Designing a minibinder against aminodeoxychorismate lyase

The target is aminodeoxychorismate lyase from Bacillaceae, with this sequence: MYISVNGQIVQDTEASISPYDHGFLYGLGLFETFAVRNDAIFLLDHHLARLNVSVQELGFEYVLTEDVVYRTVRKLLKKNDLQEAYIRWNVSAGIREIGLANEPFLDPQEIVYVKALPPLPAAAKSLVSLKLNRNSIEGNRRYKSHHYLNNVLAKKELGNQPNTEGLFYTAEGYAAEGIVSNLFFVKNGSVYTPSLETGILNGVTRQYVLAWCKKNRKKVEEGFYTKEELAQADEVFLTNAIQGIVAVHSVDHQSLASYTITEQLAKSYQLAIKMEERTGNE

The starting binder has this sequence: RRRGRYDREEEREEFIEEFIEFMEEYFEDMEERLKSNDENSEEFIERKLKNAEILIEEYLELYKRRFED

Computed backbone of the complex, before any changes:
């Protein structure tokens, strides 16, 4: 598979990173994950806004624009003979001496990864409560950073179960987010999702769902919800930028019977992706 | 970027054709439910049609955003 390293297309097996990159040494790196389909990237502006705010707050001299993303992604698709792809856009702090310093990072390392995009719609999942709590945020917000030990340990607790997502709770006992997804549930026609104050990632697809609810006059709330409240939900679904809207068929082995709002939302999401503007220079 | 008026007309046709294909796929399961002809089928069809209205409204917004008046 060909990847991009600082704007140069190379084979992944021939690429290298410096052992002095602070992304490697200290986990100081940020990333965005998104799909490219039909030469378009759904909600790219939201991905860029999140990344660009994060790099600025962490002192990286870096900014990413739509033009750069589309130019790089088109080269990668062509070089890999792909029509669609899973993209990881990664920005690490870059090379510095061992130790912590307060100076800005003037030369961040940019790596763009490509892999096969899983088909849509994603299969429905089982949702299982994790014993391991979601860790607290470490700055102004939950960064989409290389600090993934919490997620790795959660995945180890969950094990290799097909079509299963683990649900984090906060130390205070409130539902937070999945290992790789945001959580929503439906009760009596109203839509609920954990507040950003629980320390979750403000997912791009989560933002889409909140806007969709307002546009379609669905009552939506962001708050603090217990395991017991979740257990009483009529519908549960998960969101991320790759799988979109993912129905949940059971929570802690208790079956769910309703998918009415979830199916409607998933169809709206699929329509939005299908009708996305083509940017074709080819 | 975007060039030429004749390219724009072809884009509009493709955009409409994509939506028609989407809606055909959306309605594929409706024939099976009509054959059953029970109370659950009627509720299903009513929801299906109500949701189709939402999809049409969303399509019209996407069309306007892409092609402008």
């Amino acid at each position: 598979m060909y990847i991009s390293v600082n704007g140069q297309i190379v084979q992944d097996t021939e690429a290298s990173i410096s052992p002095y990159d602070h992304g490697f040494l200290y986990g100081l790196g940020l990333f965005e994950t998104f799909a490219v389909r039909n030469d378009a990237i759904f909600l790219l502006d939201h991905h860029l806004a999140r990344l660009n705010v994060s790099v600025q707050e962490l002192g990286f001299e870096y900014v990413l624009t739509e033009d750069v993303v589309y130019r790089t992604v088109r080269k990668l698709l062509k070089k890999n003979d792909l029509q669609e792809a899973y993209i990881r856009w990664n920005v690490s702090a870059g090379i510095r001496e061992i130790g912590l310093a307060n100076e800005p990072f003037l030369d961040p390392q940019e790596i763009v990864y490509v892999k096969a995009l899983p088909p849509l719609p994603a299969a429905a999942k089982s949702l299982v409560s994790l014993k391991l709590n979601r860790n607290s945020i470490e700055g102004n917000r939950r960064y989409k950073s290389h600090h993934y030990l919490n997620n790795v340990l959660a995945k180890k607790e969950l094990g290799n179960q097909p079509n299963t997502e683990g649900l984090f709770y906060t130390a205070e006992g409130y539902a937070a987010e999945g290992i790789v997804s945001n959580l929503f549930f439906v009760k009596n026609g109203s839509v609920y999702t954990p507040s950003l104050e629980t320390g979750i990632l403000n997912g791009v697809t989560r933002q889409y769902v909140l806007a969709w609810c307002k546009k379609n006059r669905k009552k939506v709330e962001e708050g603090f919800y217990t395991k017991e409240e979740l257990a009483q939900a009529d519908e549960v679904f998960l969101t991320n930028a790759i799988q979109g809207i993912v129905a949940v068929h059971s929570v802690d082995h208790q079956s769910l019977a309703s998918y009415t709002i979830t199916e409607q939302l998933a169809k709206s999401y699929q329509l939005a992706i299908k009708m996305e503007e083509r940017t074709g220079n080819e | 970027r975007r060039r030429g008026r004749y390219d724009r007309e072809e884009e509009r046709e493709e955009f409409i054709e994509e939506f028609i294909e989407f809606m055909e796929e959306y309605f594929e399961d409706m024939e099976e439910r009509l054959k059953s002809n029970d109370e659950n089928s009627e509720e299903f069809i009513e929801r299906k049609l109500k949701n189709a209205e939402i999809l049409i409204e969303e399509y019209l917004e996407l069309y306007k955003r892409r092609f402008e008046d």

All structures here are computer models, and every effect on binding is predicted from them rather than measured.

What does E58T do to the starting design, our first reference? The binder's E58, on helix 2, hydrogen-bonds to the target's W212 and S268. The change is predicted to weaken binding greatly, and it is dropped. The variant has no reliable placement on the target. Threonine is short, branched and uncharged, so it probably cannot stand in for the carboxylate that accepts these bonds.

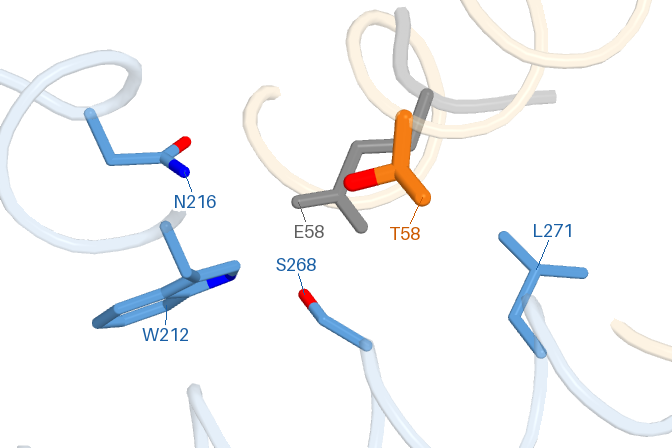
E58T beside target W212, N216, S268 and L271, with the old side chain in gray, the new one in orange and target residues in blue. In every panel, a dashed line is a polar contact in that particular model; the text counts only contacts that most of the models share.

How do F15L and F19H fare together? Both sit on binder helix 1, where F15 rests against the target's M275 and F19 against L271 and M275. The result is a large predicted loss, and the reference stays. No dependable pose emerges. Leucine is smaller than phenylalanine and histidine is more polar, so either could leave this hydrophobic patch poorly covered.

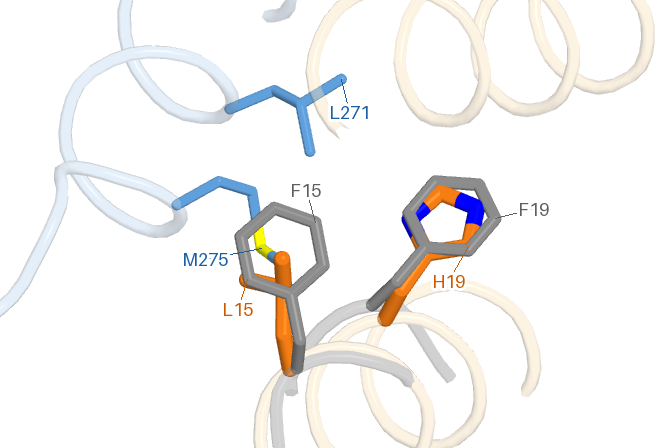
F15L and F19H overlaid on the reference pose, near target L271 and M275.

What follows from D29E? The binder's D29, on helix 1, has no lasting contact with the target. The predicted effect is positive, and this design becomes the reference. E29 forms a salt bridge with the target's K267, probably because an extra methylene brings the same charge within reach. Elsewhere, binder R33 now pairs with target E263 and binder R47 leans on target T260, which may add to the gain.

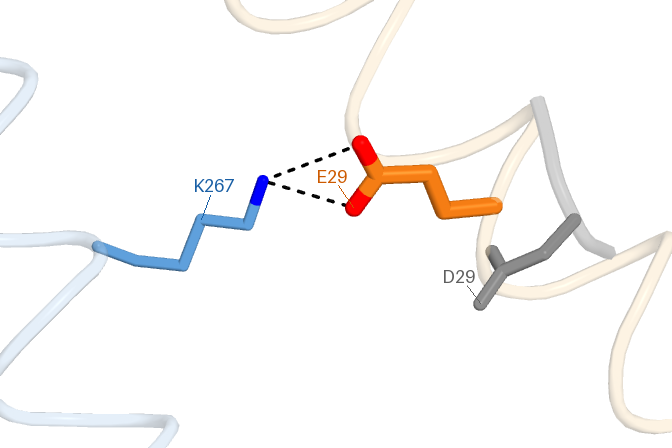
D29E and the target's K267.

What happens with F15L and E29S? The binder's F15 touches target M275, and its E29 holds the new salt bridge to target K267. Computed binding goes down sharply, so neither change is kept. The model cannot settle on a bound arrangement. Serine cannot make a salt bridge and leucine offers less surface than phenylalanine, but their separate costs are unknown.

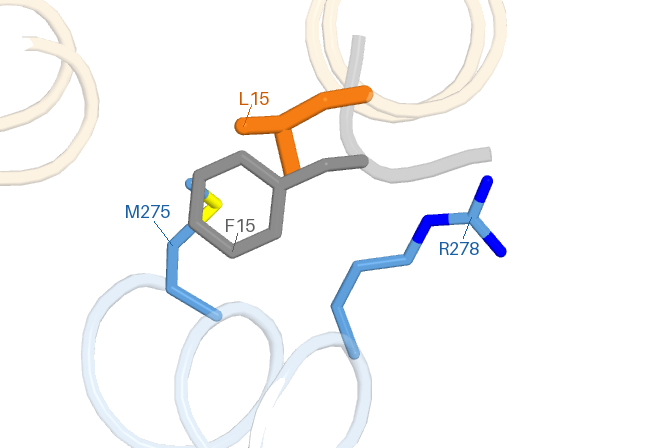
F15L near target M275 and R278.

Does R66K matter? The binder's R66, late in helix 2, only grazes the target's M275, R278 and T279. Computed binding is essentially unchanged, and the reference keeps arginine. K66 just brushes target E277. The swap preserves a positive charge at the edge of the interface, where little seems to depend on the side chain's exact shape.

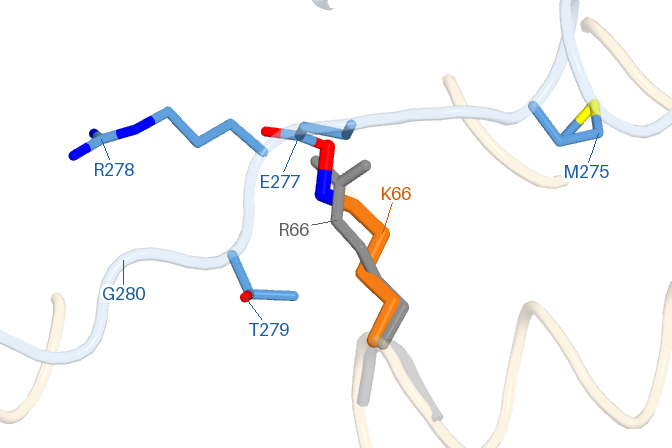
R66K beside target M275, E277, R278 and T279.

What comes of F15W with E58Y? In the reference, binder F15 lies against target M275, while binder E58 hydrogen-bonds to target W212 and S268. The pair is predicted to destabilize the complex and is set aside. The binder adopts a different pose, in which W15 has no consistent partner and Y58 lies against the target's L48, T65 and E66, hydrogen-bonding to E66. The larger rings may fit the original site poorly, and these new contacts belong to another surface altogether.

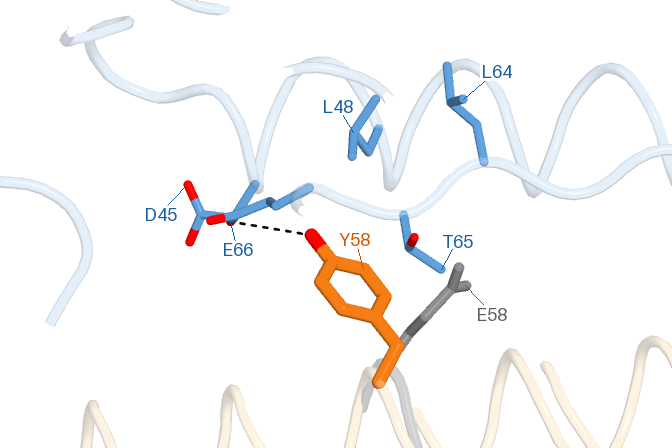
E58Y with the two binders superimposed, near target L48, T65 and E66.

What is the effect of L55M? The binder's L55, on helix 2, nestles against the target's K267, S268 and L271. The predicted effect is strongly negative, and leucine stays. No trustworthy pose is found for the variant. Methionine is also hydrophobic, but it is longer, unbranched and more flexible, which suggests that this central position depends on shape as well as on nonpolar character.

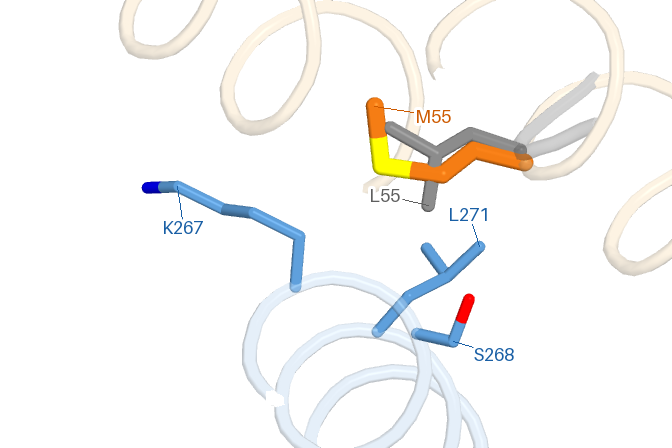
L55M overlaid on the reference pose, among target K267, S268 and L271.

How does the design respond to E18D and F22L? On binder helix 1, E18 lies against target K274, and F22 spreads across target K267, Q270, L271 and K274. A large predicted loss follows, and both changes are discarded. The variant's position on the target is uncertain. Both side chains shrink, and losing the broad ring at position 22 is a plausible cause, though aspartate, which favors helices less than glutamate, may contribute.

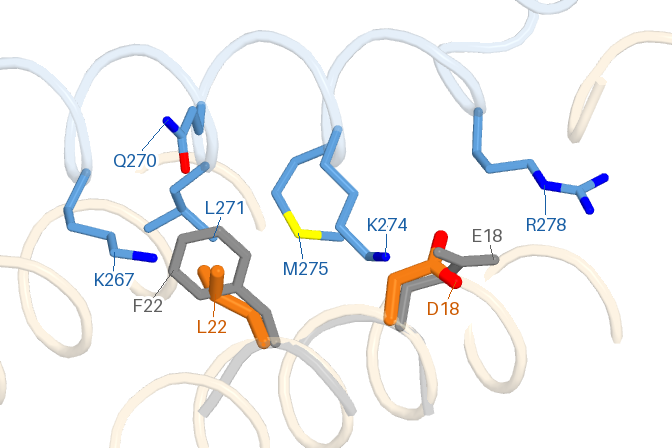
E18D and F22L overlaid on the reference pose, near target K267, Q270, L271, K274 and M275.

What do N51T and L62M bring? Both lie on binder helix 2, with N51 against the target's Q264 and L62 against its M275. Together they are predicted to strengthen binding, and both enter the reference. T51 keeps the contact with Q264 and adds a hydrogen bond to it, while M62 reaches target L271 as well as M275. Binder K48 also gains a salt bridge to target E263, and binder E58 a hydrogen bond to target N216, although binder F22 loses touch with target K267 and binder L55 with target S268. A well-placed hydroxyl and a longer hydrophobic chain could each help, and the round does not separate them.

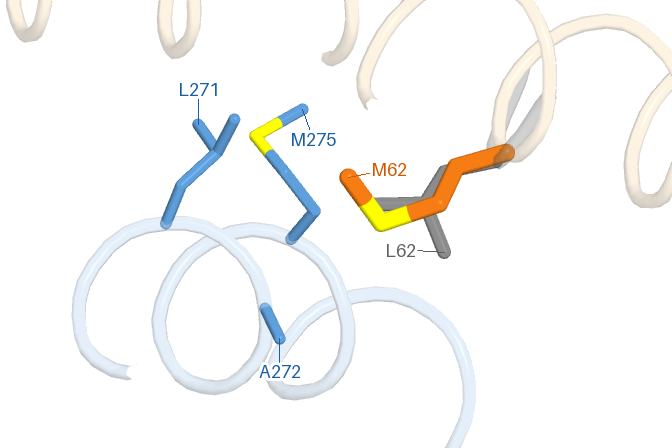
L62M beside target L271, A272 and M275.

Where does E18Y lead? In the current reference, the binder's E18 rests on the target's M275. Computed binding goes down, so the change is not adopted. Y18 still touches M275 and also reaches target R278. The contacts do not explain the loss, a reminder that touching more of the target need not improve a design.

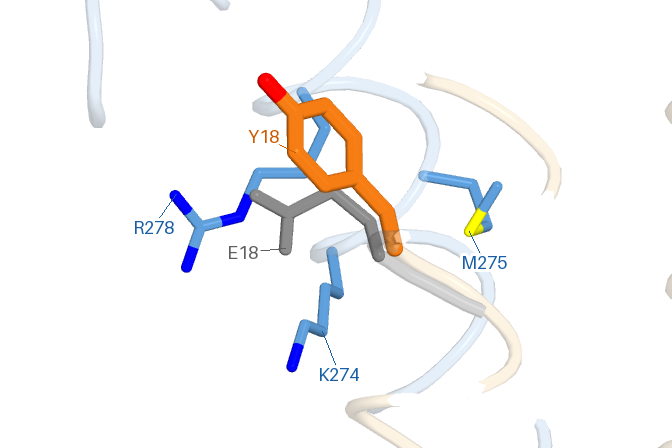
E18Y near target K274, M275 and R278.

What about E29D with E58F? Binder E29 pairs with target K267, and binder E58 hydrogen-bonds to target W212, N216 and S268. This combination is predicted to destabilize the complex severely, and the reference holds. The modelling yields no convincing pose. Position 29 returns to the aspartate that earlier failed to engage K267, and phenylalanine cannot replace the hydrogen bonds at position 58, so both changes probably remove useful polar contacts.

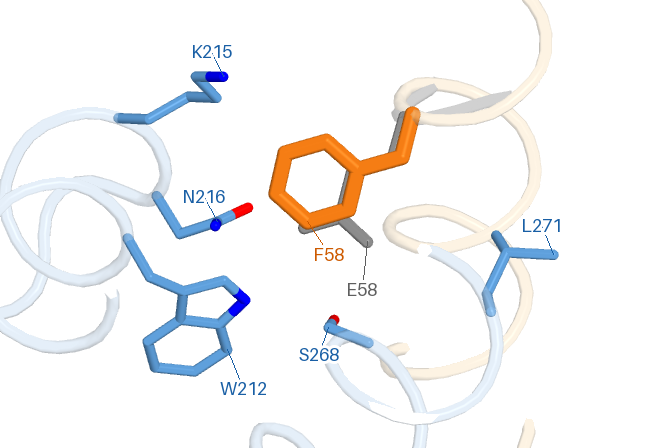
E58F overlaid on the reference pose, near target W212, K215, N216 and S268.

How do E58D and R66K compare with the reference? The binder's E58 bonds to target W212, N216 and S268, while its R66 skims target M275, R278 and T279. There is no clear predicted gain or loss, and neither change is carried forward. D58 keeps a hydrogen bond to S268 and forms a salt bridge with target K215, while K66 makes no persistent contact. Unlike threonine, tyrosine and phenylalanine, aspartate preserves the carboxylate at position 58, which appears to matter more than the length of the chain.

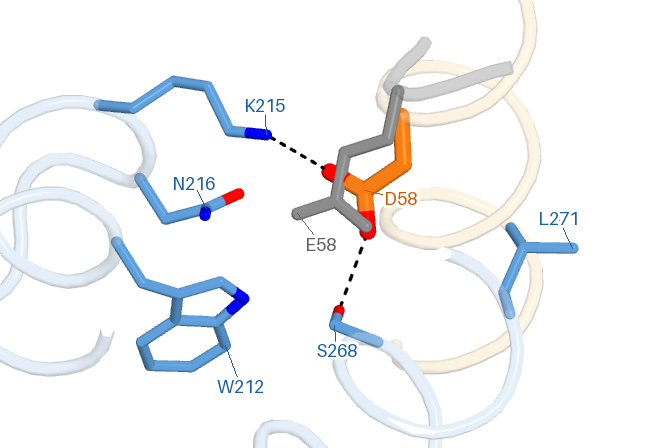
E58D among target W212, K215, N216 and S268.

What results from E18T and R47D? The binder's E18, on helix 1, touches target M275, and its R47, on helix 2, touches target T260. The pair gives a predicted gain and becomes part of the reference. T18 lies against target K274 as well as M275, and D47 stays on T260, while binder E21 loses a salt bridge to K274. Compact threonine may sit well here, or the charge reversal at position 47 may help. The contacts change too little to tell.

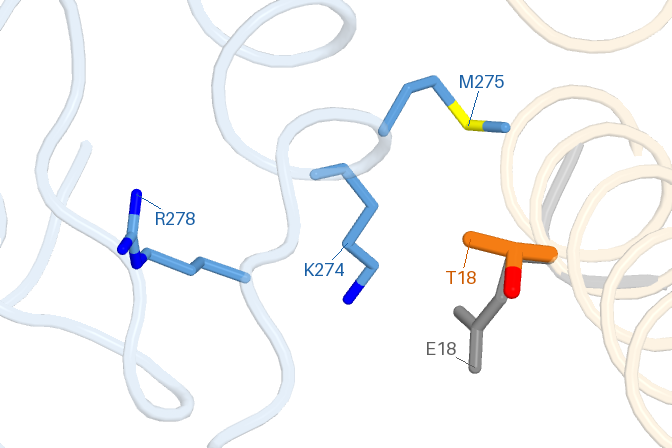
E18T beside target K274, M275 and R278.

What do T18I and F22L do together? Binder T18 contacts target K274 and M275, and binder F22 covers target Q270, L271 and K274. They are predicted to weaken binding substantially and are left behind. I18 adds target R278 to its neighbors, but L22 retains only L271. Binder F19 also loses target M275, and binder R65 moves away from the like charge of target K215. The reduced coverage at position 22 is a likely cause, consistent with the earlier F22L variant, although that change is never tested alone.

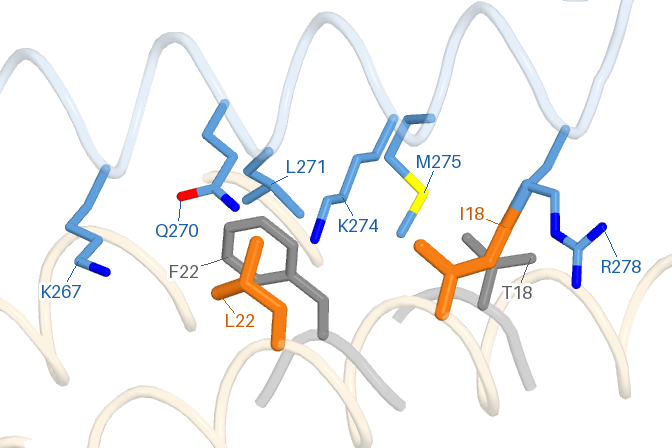
T18I and F22L near target Q270, L271, K274, M275 and R278.

How do R33M and L55E play out? The binder's R33, on helix 1, forms a salt bridge with target E263, and its L55 sits against target K267 and L271. Computed binding falls steeply, leaving the reference as it is. No credible bound pose appears. Methionine gives up the charge pair, and glutamate puts a charge where leucine made a close hydrophobic fit, so either could be responsible.

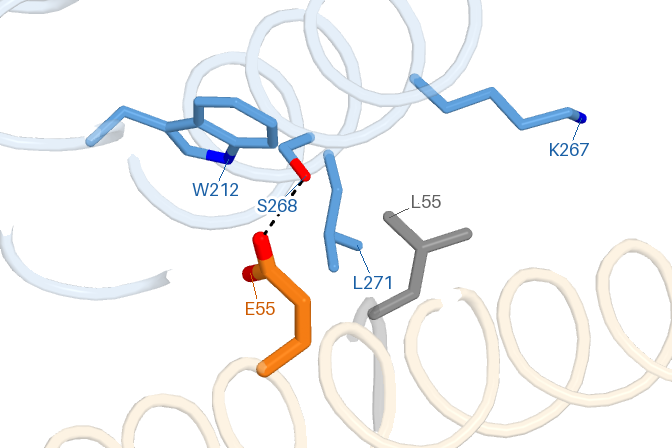
L55E overlaid on the reference pose, near target W212, K267, S268 and L271.

What is the outcome of F22Y with I54Q? Binder F22 lies across target Q270, L271 and K274, while binder I54, on helix 2, is only in glancing contact with target N216, Q264 and S268. The predicted effect is negative, and the pair is not retained. Y22 keeps the ring's contacts and hydrogen-bonds to the backbone of target K267. Q54 rests on N216 and hydrogen-bonds to S268, which binder L55 touches again. These contacts do not account for the loss, though the new polar groups may pay more to shed water than their bonds return.

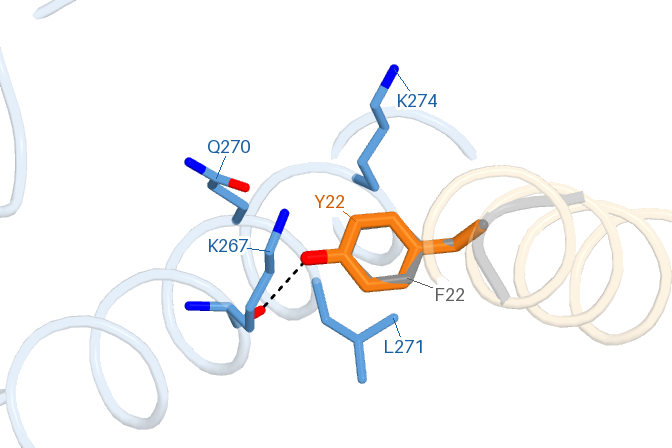
F22Y among target K267, Q270, L271 and K274.

The best design overall carries E18T, D29E, R47D, N51T and L62M. It has a confidently modelled interface and is predicted to bind far more strongly than the start. Its sequence is: RRRGRYDREEEREEFIETFIEFMEEYFEEMEERLKSNDENSEEFIEDKLKTAEILIEEYLEMYKRRFED

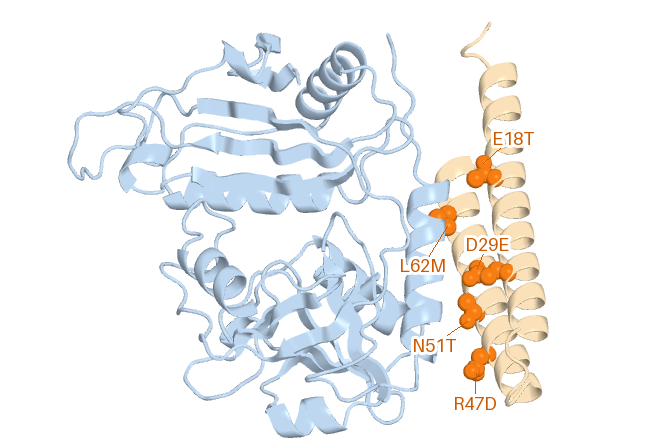
The whole final complex, with the target in pale blue, the binder in pale orange and the side chains that differ from the start as orange spheres.

For this target, the predictions favor a hydrophobic face centered on its L271 and M275. The binder supplies this with phenylalanines at 15, 19 and 22, leucine at 55, tyrosine at 59 and methionine at 62, while its Y26 rests on target K267. Leucine at 55 has the most direct support, since even methionine brings a large predicted loss. The evidence for the phenylalanines comes from paired changes.

Around that face, the predictions favor polar groups that reach specific partners. Binder position 58 suits a carboxylate, either glutamate for target W212, N216 and S268 or aspartate for target K215 and S268. Position 29 suits glutamate, long enough to pair with target K267, and binder R33, K48 and E61 complement target E263 and K215. Threonines at binder positions 18 and 51 and aspartate at 47 belong to favored pairs of changes, while position 66 takes arginine or lysine about equally.

The predictions argue against shrinking the binder's aromatic side chains, reshaping or charging position 55, removing the carboxylate at 58 and placing tyrosine at 18. They also caution against judging a change by its new contacts alone, since extra hydrogen bonds and packing can accompany weaker computed binding.